Client: The target is an HPt domain-containing protein from Aspergillus: MAEETFEKKLRKLPSDAVDLETFYEIVYMDDDDSHAYSAEIVYGFFSQAEESFKEIDEALKQKELGVIVKTAKFLEGSSQTLGLSKVTDGLLKIQDDCNKQIEDGNEELDSFLERIMKALKSVKADYSVVKGAFKEVYDIEDDEEDDEDN
The starting nanobody, numbered sequentially, is: QVQLQESGGGLVQAGSSLRLACAATGSFFRYMSLGWYRQAPGKQRGMVAIISVIGKTEYADSVKGRFTISRDNAKNTVYLQMNSLKPEDTATYYCHAKRVYLAGGGVLEDHYWGQGTQVTVSS

Predicted starting complex, target first:
Amino acid sequence: MAEETFEKKLRKLPSDAVDLETFYEIVYMDDDDSHAYSAEIVYGFFSQAEESFKEIDEALKQKELGVIVKTAKFLEGSSQTLGLSKVTDGLLKIQDDCNKQIEDGNEELDSFLERIMKALKSVKADYSVVKGAFKEVYDIEDDEEDDEDN
Amino acid sequence: QVQLQESGGGLVQAGSSLRLACAATGSFFRYMSLGWYRQAPGKQRGMVAIISVIGKTEYADSVKGRFTISRDNAKNTVYLQMNSLKPEDTATYYCHAKRVYLAGGGVLEDHYWGQGTQVTVSS
């Protein structure tokens, strides 16, 4: 059977979540039509994101706002490189809110951390949408299913 | 951190088969490219087989048609099936994993290696 072209698959990425012009810069790094290299970069980002989410979750438990900022900033840079607009924006907001709380926060700490936890859940949801879309682009089946409330 | 542990090496006669396995500990195995490399005494370490995150394989010319790399993401294990072994396949075989990072404007790589397993093929 004729398969859908890679370029047609890319155009199905959600335009509000993935800036395709930005992501094309990653695709240009591919050296052949298998697109294995860009897939490796995208999957490398999955490992970065999931590791970063665990670090932020732990930092929330430990109430370490500086660690949240540092980790979110690292992941934001990576997500921006792929053109992940919603993920990037959510991570920026977490950074901004945490920095404001550190510098001059009037909000009670536990209430603030709960608000950051909710913001992180939103970032994880946006991430899950993008991860699913990229898996379809690269025709990769995963051995583990994503959790709905991940 | 990823730790890799090879098994399945040994001493066999030419024409025999062996199956190497490499078990990974740690997270994110399914997000990594995996490979087998080998090094004979006095030679440089060379690629034998690579399998990408999307399952694309690549083989050294000297092993094409005889060796098969595969991955089992559920078991965090990469395999090398080695058929029709020759004395020139004698080497220490190393499991390899590559994890990609994005940092600023660049692509960075972490490389992980096992301790190696000896394969000796006698005439």

Consultant: All structures and binding changes here are computed predictions, with nothing measured at the bench.

Client: What does p.Arg30Asn + p.Tyr31Asp + p.Ser52Val do to the nanobody?

Consultant: It is predicted to bind much more weakly. In CDR1, Arg30 gives up salt bridges to target Asp142 and Glu144. Tyr31 lies against the target's Tyr43, Phe46, Ser47 and Glu50 and hydrogen-bonds to Glu50 and Lys131, whereas Asp31 only bonds to Ser47. Val52 settles against target Ala36, which apparently cannot compensate.

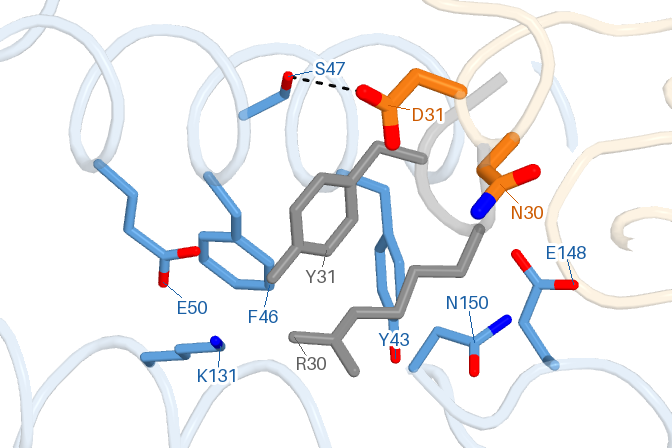
p.Tyr31Asp and p.Arg30Asn near target Tyr43, Phe46, Glu50 and Lys131, with old side chains gray, new ones orange and target residues blue. These views use one predicted model apiece and draw its polar contacts as dashes; some don't hold up in repeat predictions, and the text doesn't count them.

Client: And p.Ile54Leu + p.Arg99Lys + p.Tyr101Ser?

Consultant: Expect these swaps to hurt badly. In CDR2, position 54 trades target Ala36 and Ile140 for Ala39. In CDR3, Lys99 keeps the salt bridge to target Glu51 but loses arginine's hydrogen bonds to Ser47. Ser101 still meets target Gln48, with a much smaller side chain.

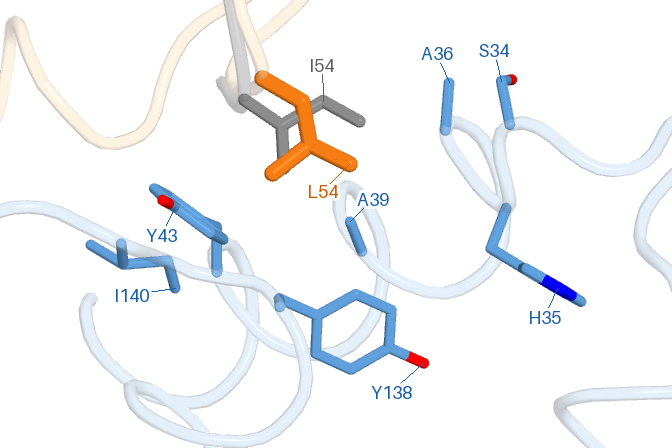
p.Ile54Leu beside target Ala36, Ala39 and Ile140.

Client: What about p.Lys98Arg + p.Val100Ala?

Consultant: Much weaker binding is predicted. Arg98 still pairs with target Glu40, and Ala100 still rests on Glu40 and Ile41, so the contacts don't explain the drop.

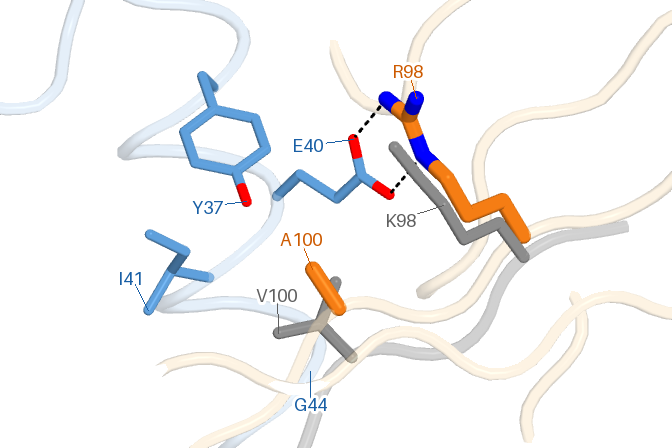
p.Val100Ala and p.Lys98Arg by target Glu40 and Ile41.

Client: How does p.Lys56Ser + p.Tyr101Leu fare?

Consultant: Predicted binding is about unchanged, so the starting design remains the template for further swaps. Ser56 forfeits lysine's salt bridge to target Asp32 and its contact with Ser34, while Leu101 takes over against Gln48. That bridge may be dispensable, or leucine may offset its loss.

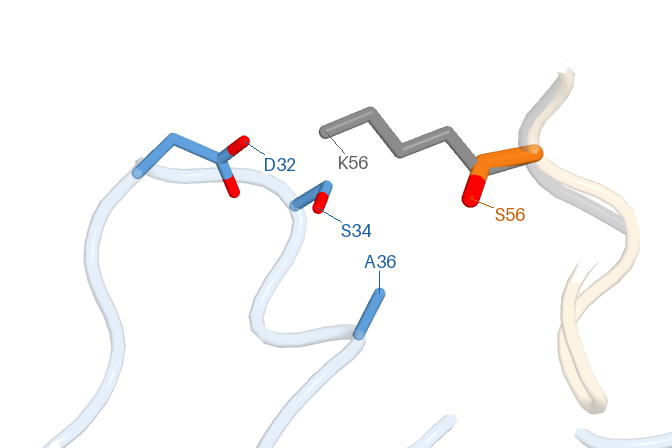
p.Lys56Ser near target Asp32, Ser34 and Ala36.

Client: And p.Phe28Leu + p.Gly106Arg + p.Glu109Gln?

Consultant: No real change is expected, and the template stays. Leu28 holds on to target Ser47 and Glu51, though not Glu50, suggesting that another large hydrophobic residue can serve here. Nanobody positions 106 and 109 make no lasting contact before or after.

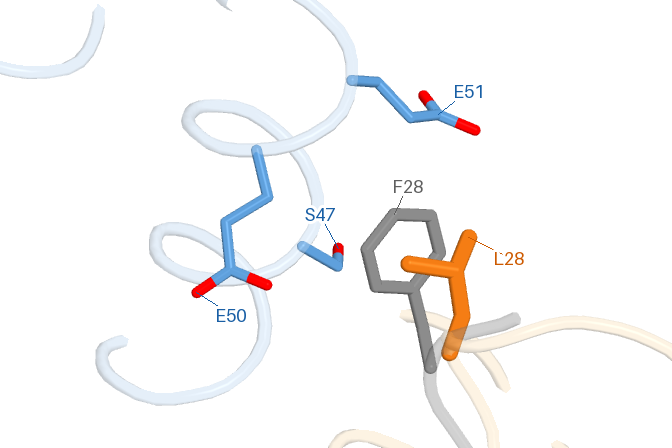
p.Phe28Leu alongside target Ser47, Glu50 and Glu51.

Client: What happens with p.Ser33His + p.Arg99Val + p.Glu109Gln?

Consultant: This variant is predicted to bind far more weakly, and its placement is too uncertain to read contacts from. In the template, Ser33 hydrogen-bonds to target Glu40, and Arg99 engages Ser47 and Glu51. Histidine may crowd the first site, and valine cannot form a salt bridge at the second.

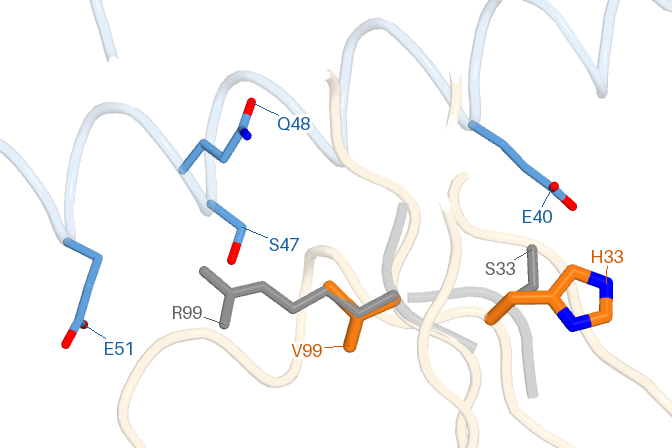
p.Arg99Val and p.Ser33His with target Glu40, Ser47 and Glu51.

Client: How about p.Tyr31His + p.Val107Pro?

Consultant: The pair is expected to hurt a great deal. His31 stays against target Tyr43 and Phe46 but loses the hydrogen bonds to Glu50 and Lys131. Pro107 keeps target Ile41 and adds Met29. A ring alone seems insufficient at 31, though proline could also disturb CDR3.

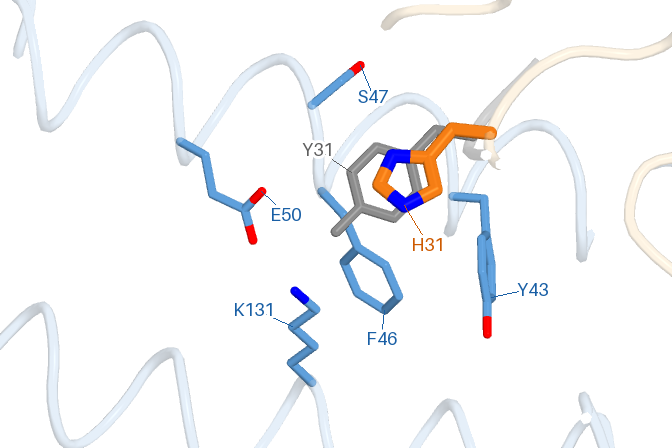
p.Tyr31His among target Tyr43, Phe46, Glu50 and Lys131.

Client: And p.Ser52Val + p.Arg99Lys?

Consultant: Binding is predicted to weaken. Position 52 only grazes target Ala36 either way, while Lys99 merely brushes Ser47 and Glu51. Arginine's longer reach and branched, hydrogen-bonding tip probably let it hold both at once.

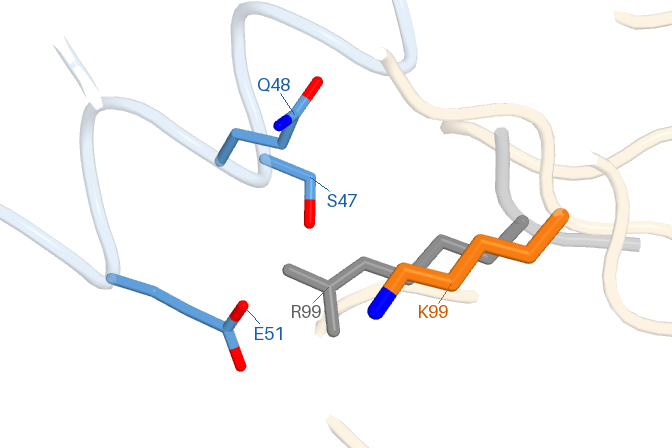
p.Arg99Lys near target Ser47, Gln48 and Glu51.

Client: What of p.Tyr31Leu + p.Ser33Asp?

Consultant: The prediction is for far weaker binding, with no reliable arrangement of the complex. Leucine lacks the hydroxyl that Tyr31 offers target Glu50 and Lys131. Asp33 puts a negative charge where serine bonded to target Glu40, which would plausibly repel it.

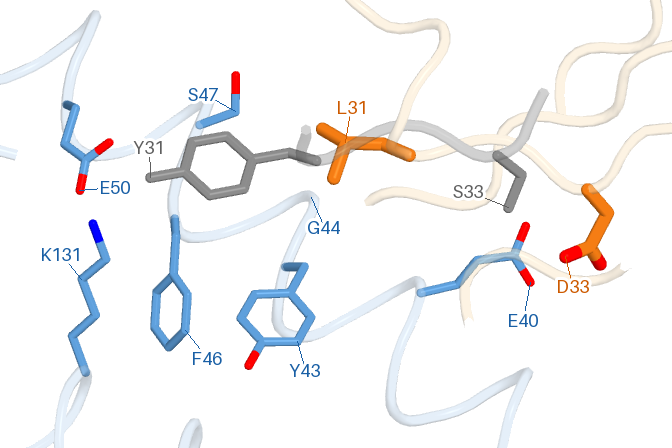
p.Tyr31Leu and p.Ser33Asp with target Glu40, Tyr43, Glu50 and Lys131.

Client: And p.Tyr31Ile + p.Val53Arg?

Consultant: These should hurt severely, according to the prediction, and where the nanobody sits is unclear. Isoleucine has neither tyrosine's ring nor its hydroxyl. Val53 nestles against target Ala39, Glu40 and Tyr43, where arginine may be too bulky despite its complementary charge.

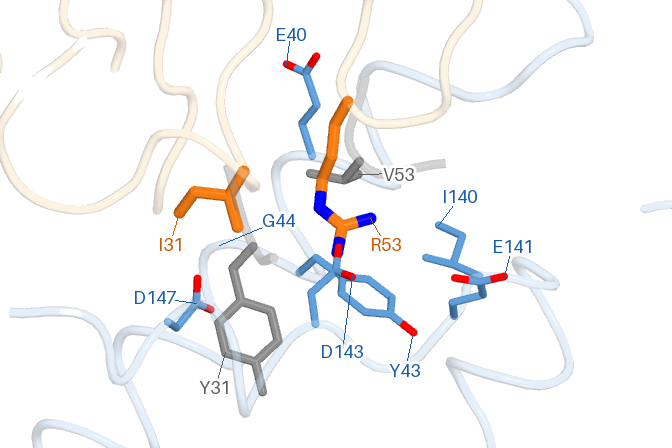
p.Tyr31Ile and p.Val53Arg with target Glu40, Tyr43 and Ile140.

Client: What does p.Arg30Glu + p.Lys98Arg + p.Tyr101Leu give?

Consultant: It is predicted to bind more tightly and becomes the template. Arg98 keeps the salt bridge to target Glu40, and Leu101 stays against Gln48. Glu30 abandons the bridges to target Asp142 and Glu144 and only skims Tyr43 and Lys135, so those bridges appear unnecessary. The contacts don't reveal where the gain comes from.

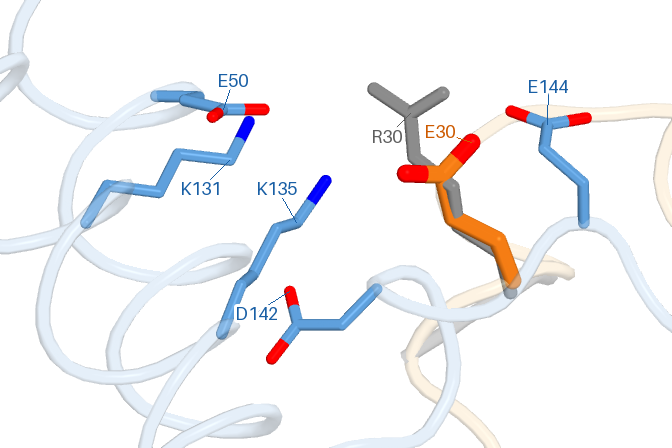
p.Arg30Glu with target Lys135, Asp142 and Glu144.

Client: From there, p.Ile54Leu + p.Leu102Met?

Consultant: That is expected to hurt. Leu54 again exchanges target Ala36 and Ile140 for Ala39. Leu102 sits among target Ile41, Ser78, Thr81 and Leu82, with backbone hydrogen bonds to Gln48 and Ser78. Met102 reaches Ile26 but loses the Gln48 bond, and neighboring Leu101 lets go of Gln48 too. Flexible methionine may seat the loop less well.

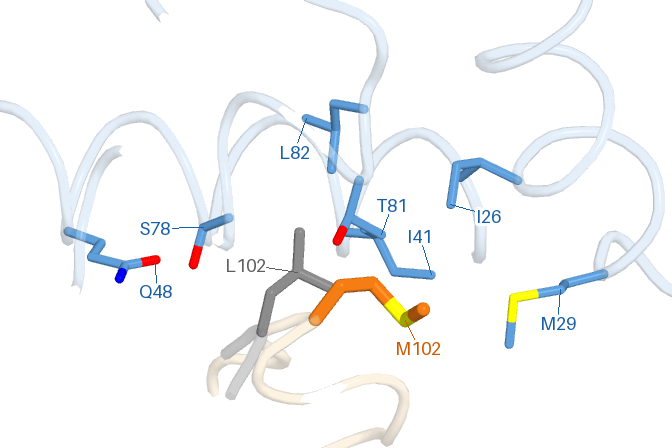
p.Leu102Met among target Ile26, Ile41, Gln48, Ser78, Thr81 and Leu82.

Client: And p.Phe28Gly + p.Tyr31Asn + p.Val107Leu?

Consultant: The variant is predicted to bind much more weakly. Gly28 has no side chain to lay across target Ser47 and Glu51. Asn31 touches target Tyr43 and bonds to Ser47 but loses Phe46, Glu50 and Lys131. Leu107 gains a firmer hold on target Tyr37 and Ile41, while Leu102 loses its backbone bond to target Ser78.

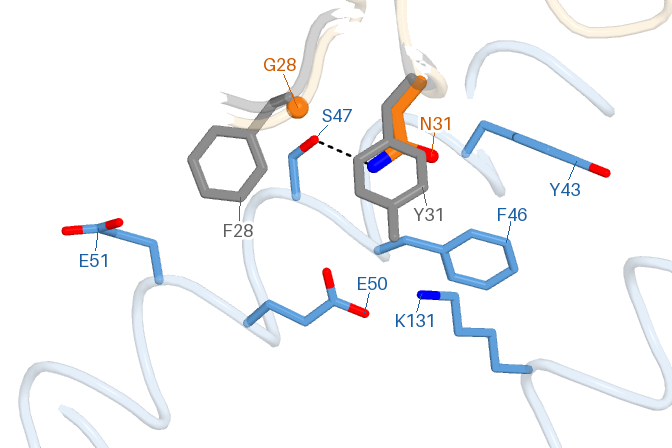
p.Tyr31Asn and p.Phe28Gly by target Tyr43, Phe46, Ser47 and Glu51.

Client: What about p.Arg98Gln + p.Arg99Lys?

Consultant: Weaker binding is predicted. Gln98 reduces the salt bridge with target Glu40 to a neutral hydrogen bond, and Lys99 loses Glu51 and hardly reaches Ser47. Both swaps probably loosen the grip on this acidic face.

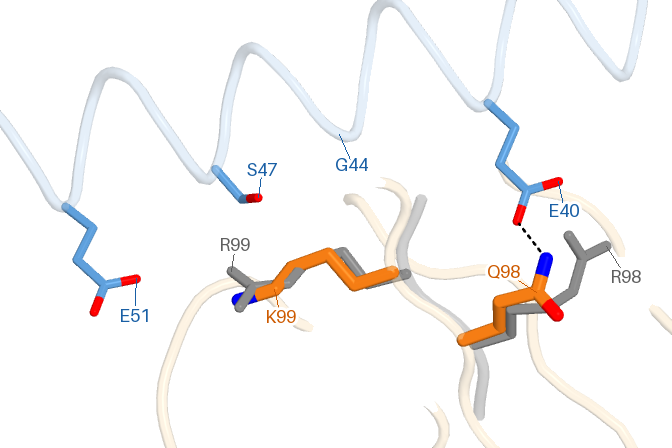
p.Arg99Lys and p.Arg98Gln facing target Glu40, Ser47 and Glu51.

Client: And p.Ser33Thr + p.Val100Ala?

Consultant: Together they are expected to help, and this variant becomes the template. Thr33 preserves the hydrogen bond to target Glu40, and Ala100 stays on Glu40 and Ile41. Leu102 now also reaches target Phe45, and Val107 regains Ile41, hinting at a snugger CDR3, although Glu109 comes near the like-charged target Glu40. Ala100 with Arg98 was predicted to hurt badly in the starting design, so their effect seems to depend on the other residues.

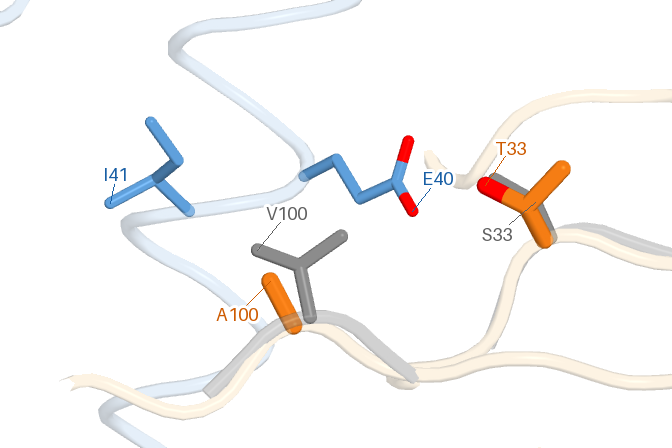
p.Val100Ala and p.Ser33Thr next to target Glu40 and Ile41.

Client: How does p.Phe28Val + p.Leu101Tyr compare?

Consultant: It is predicted to bind more weakly. Val28 loses target Ser47 and Glu51, perhaps being too short. Tyr101 still lies against target Gln48, but Leu102 slips off Phe45. A new salt bridge from Glu30 to target Lys135 apparently doesn't make up the difference.

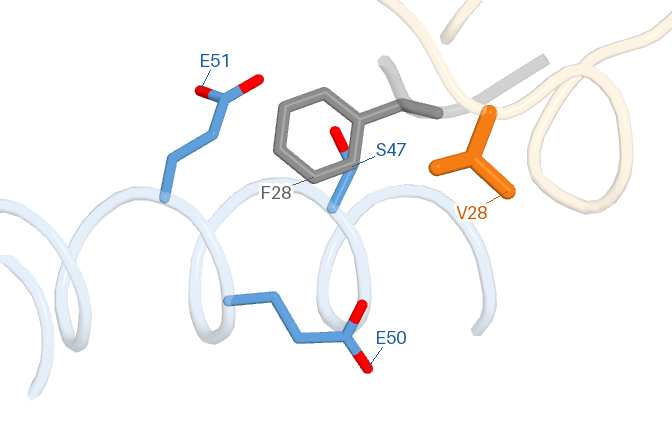
p.Phe28Val near target Ser47, Glu50 and Glu51.

Client: And p.Ser52Gln + p.Leu101Asn?

Consultant: A large loss of binding is predicted. Gln52, like serine, only grazes target Ala36. Asn101 replaces leucine's packing against target Gln48 with a hydrogen bond. Ala100 loses target Glu40, and Leu102 loses Thr81 and its backbone bond to Ser78, suggesting that CDR3 shifts, though either swap could be responsible.

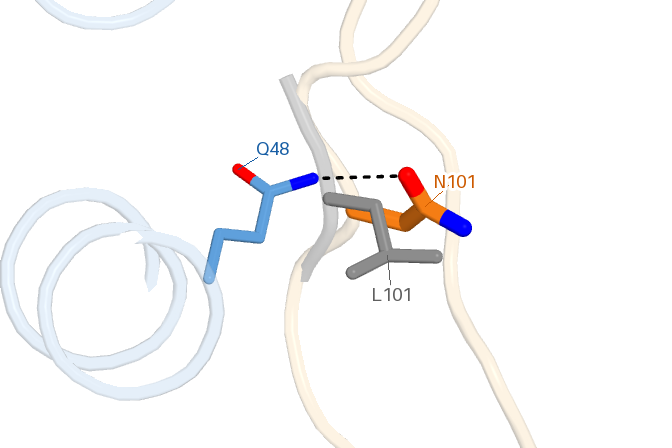
p.Leu101Asn beside target Gln48.

Client: Which design comes out best overall?

Consultant: The one carrying p.Arg30Glu + p.Ser33Thr + p.Lys98Arg + p.Val100Ala + p.Tyr101Leu, which is predicted to bind more tightly than the start, with a confidently modelled interface: QVQLQESGGGLVQAGSSLRLACAATGSFFEYMTLGWYRQAPGKQRGMVAIISVIGKTEYADSVKGRFTISRDNAKNTVYLQMNSLKPEDTATYYCHARRALLAGGGVLEDHYWGQGTQVTVSS

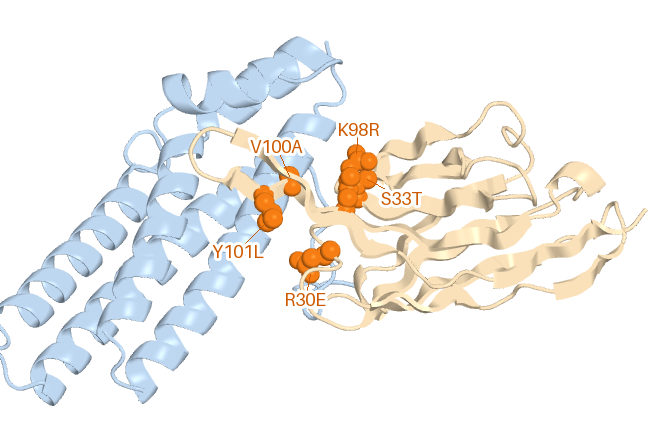
The whole final complex, target pale blue and nanobody pale orange, with side chains that differ from the start as orange spheres.

Client: So what does this target want from a binder?

Consultant: The predictions favor tyrosine at nanobody position 31, with its ring against target Tyr43 and Phe46 and its hydroxyl toward Glu50 and Lys131. They favor positive charge at 98 for target Glu40, arginine at 99 for Ser47 and Glu51, and a small hydroxyl-bearing residue at 33, also for Glu40.

Hydrophobic side chains supply the rest: a large one at 28, Val53 and Ile54 on the helix bearing target Ala36 and Ala39, a small one at 100, and leucines at 101 and 102. Leu102 fills the patch formed by target Ile41, Phe45, Thr81 and Leu82, while its backbone bonds to Gln48 and Ser78. The salt bridges from nanobody positions 30 and 56 look less important.

The predictions argue against replacing Tyr31, Arg99 or Ser52, shrinking 28 to valine or glycine, putting bulk or negative charge at 33, or using a small polar residue at 101. Since the swaps always come in groups, each preference is an inference.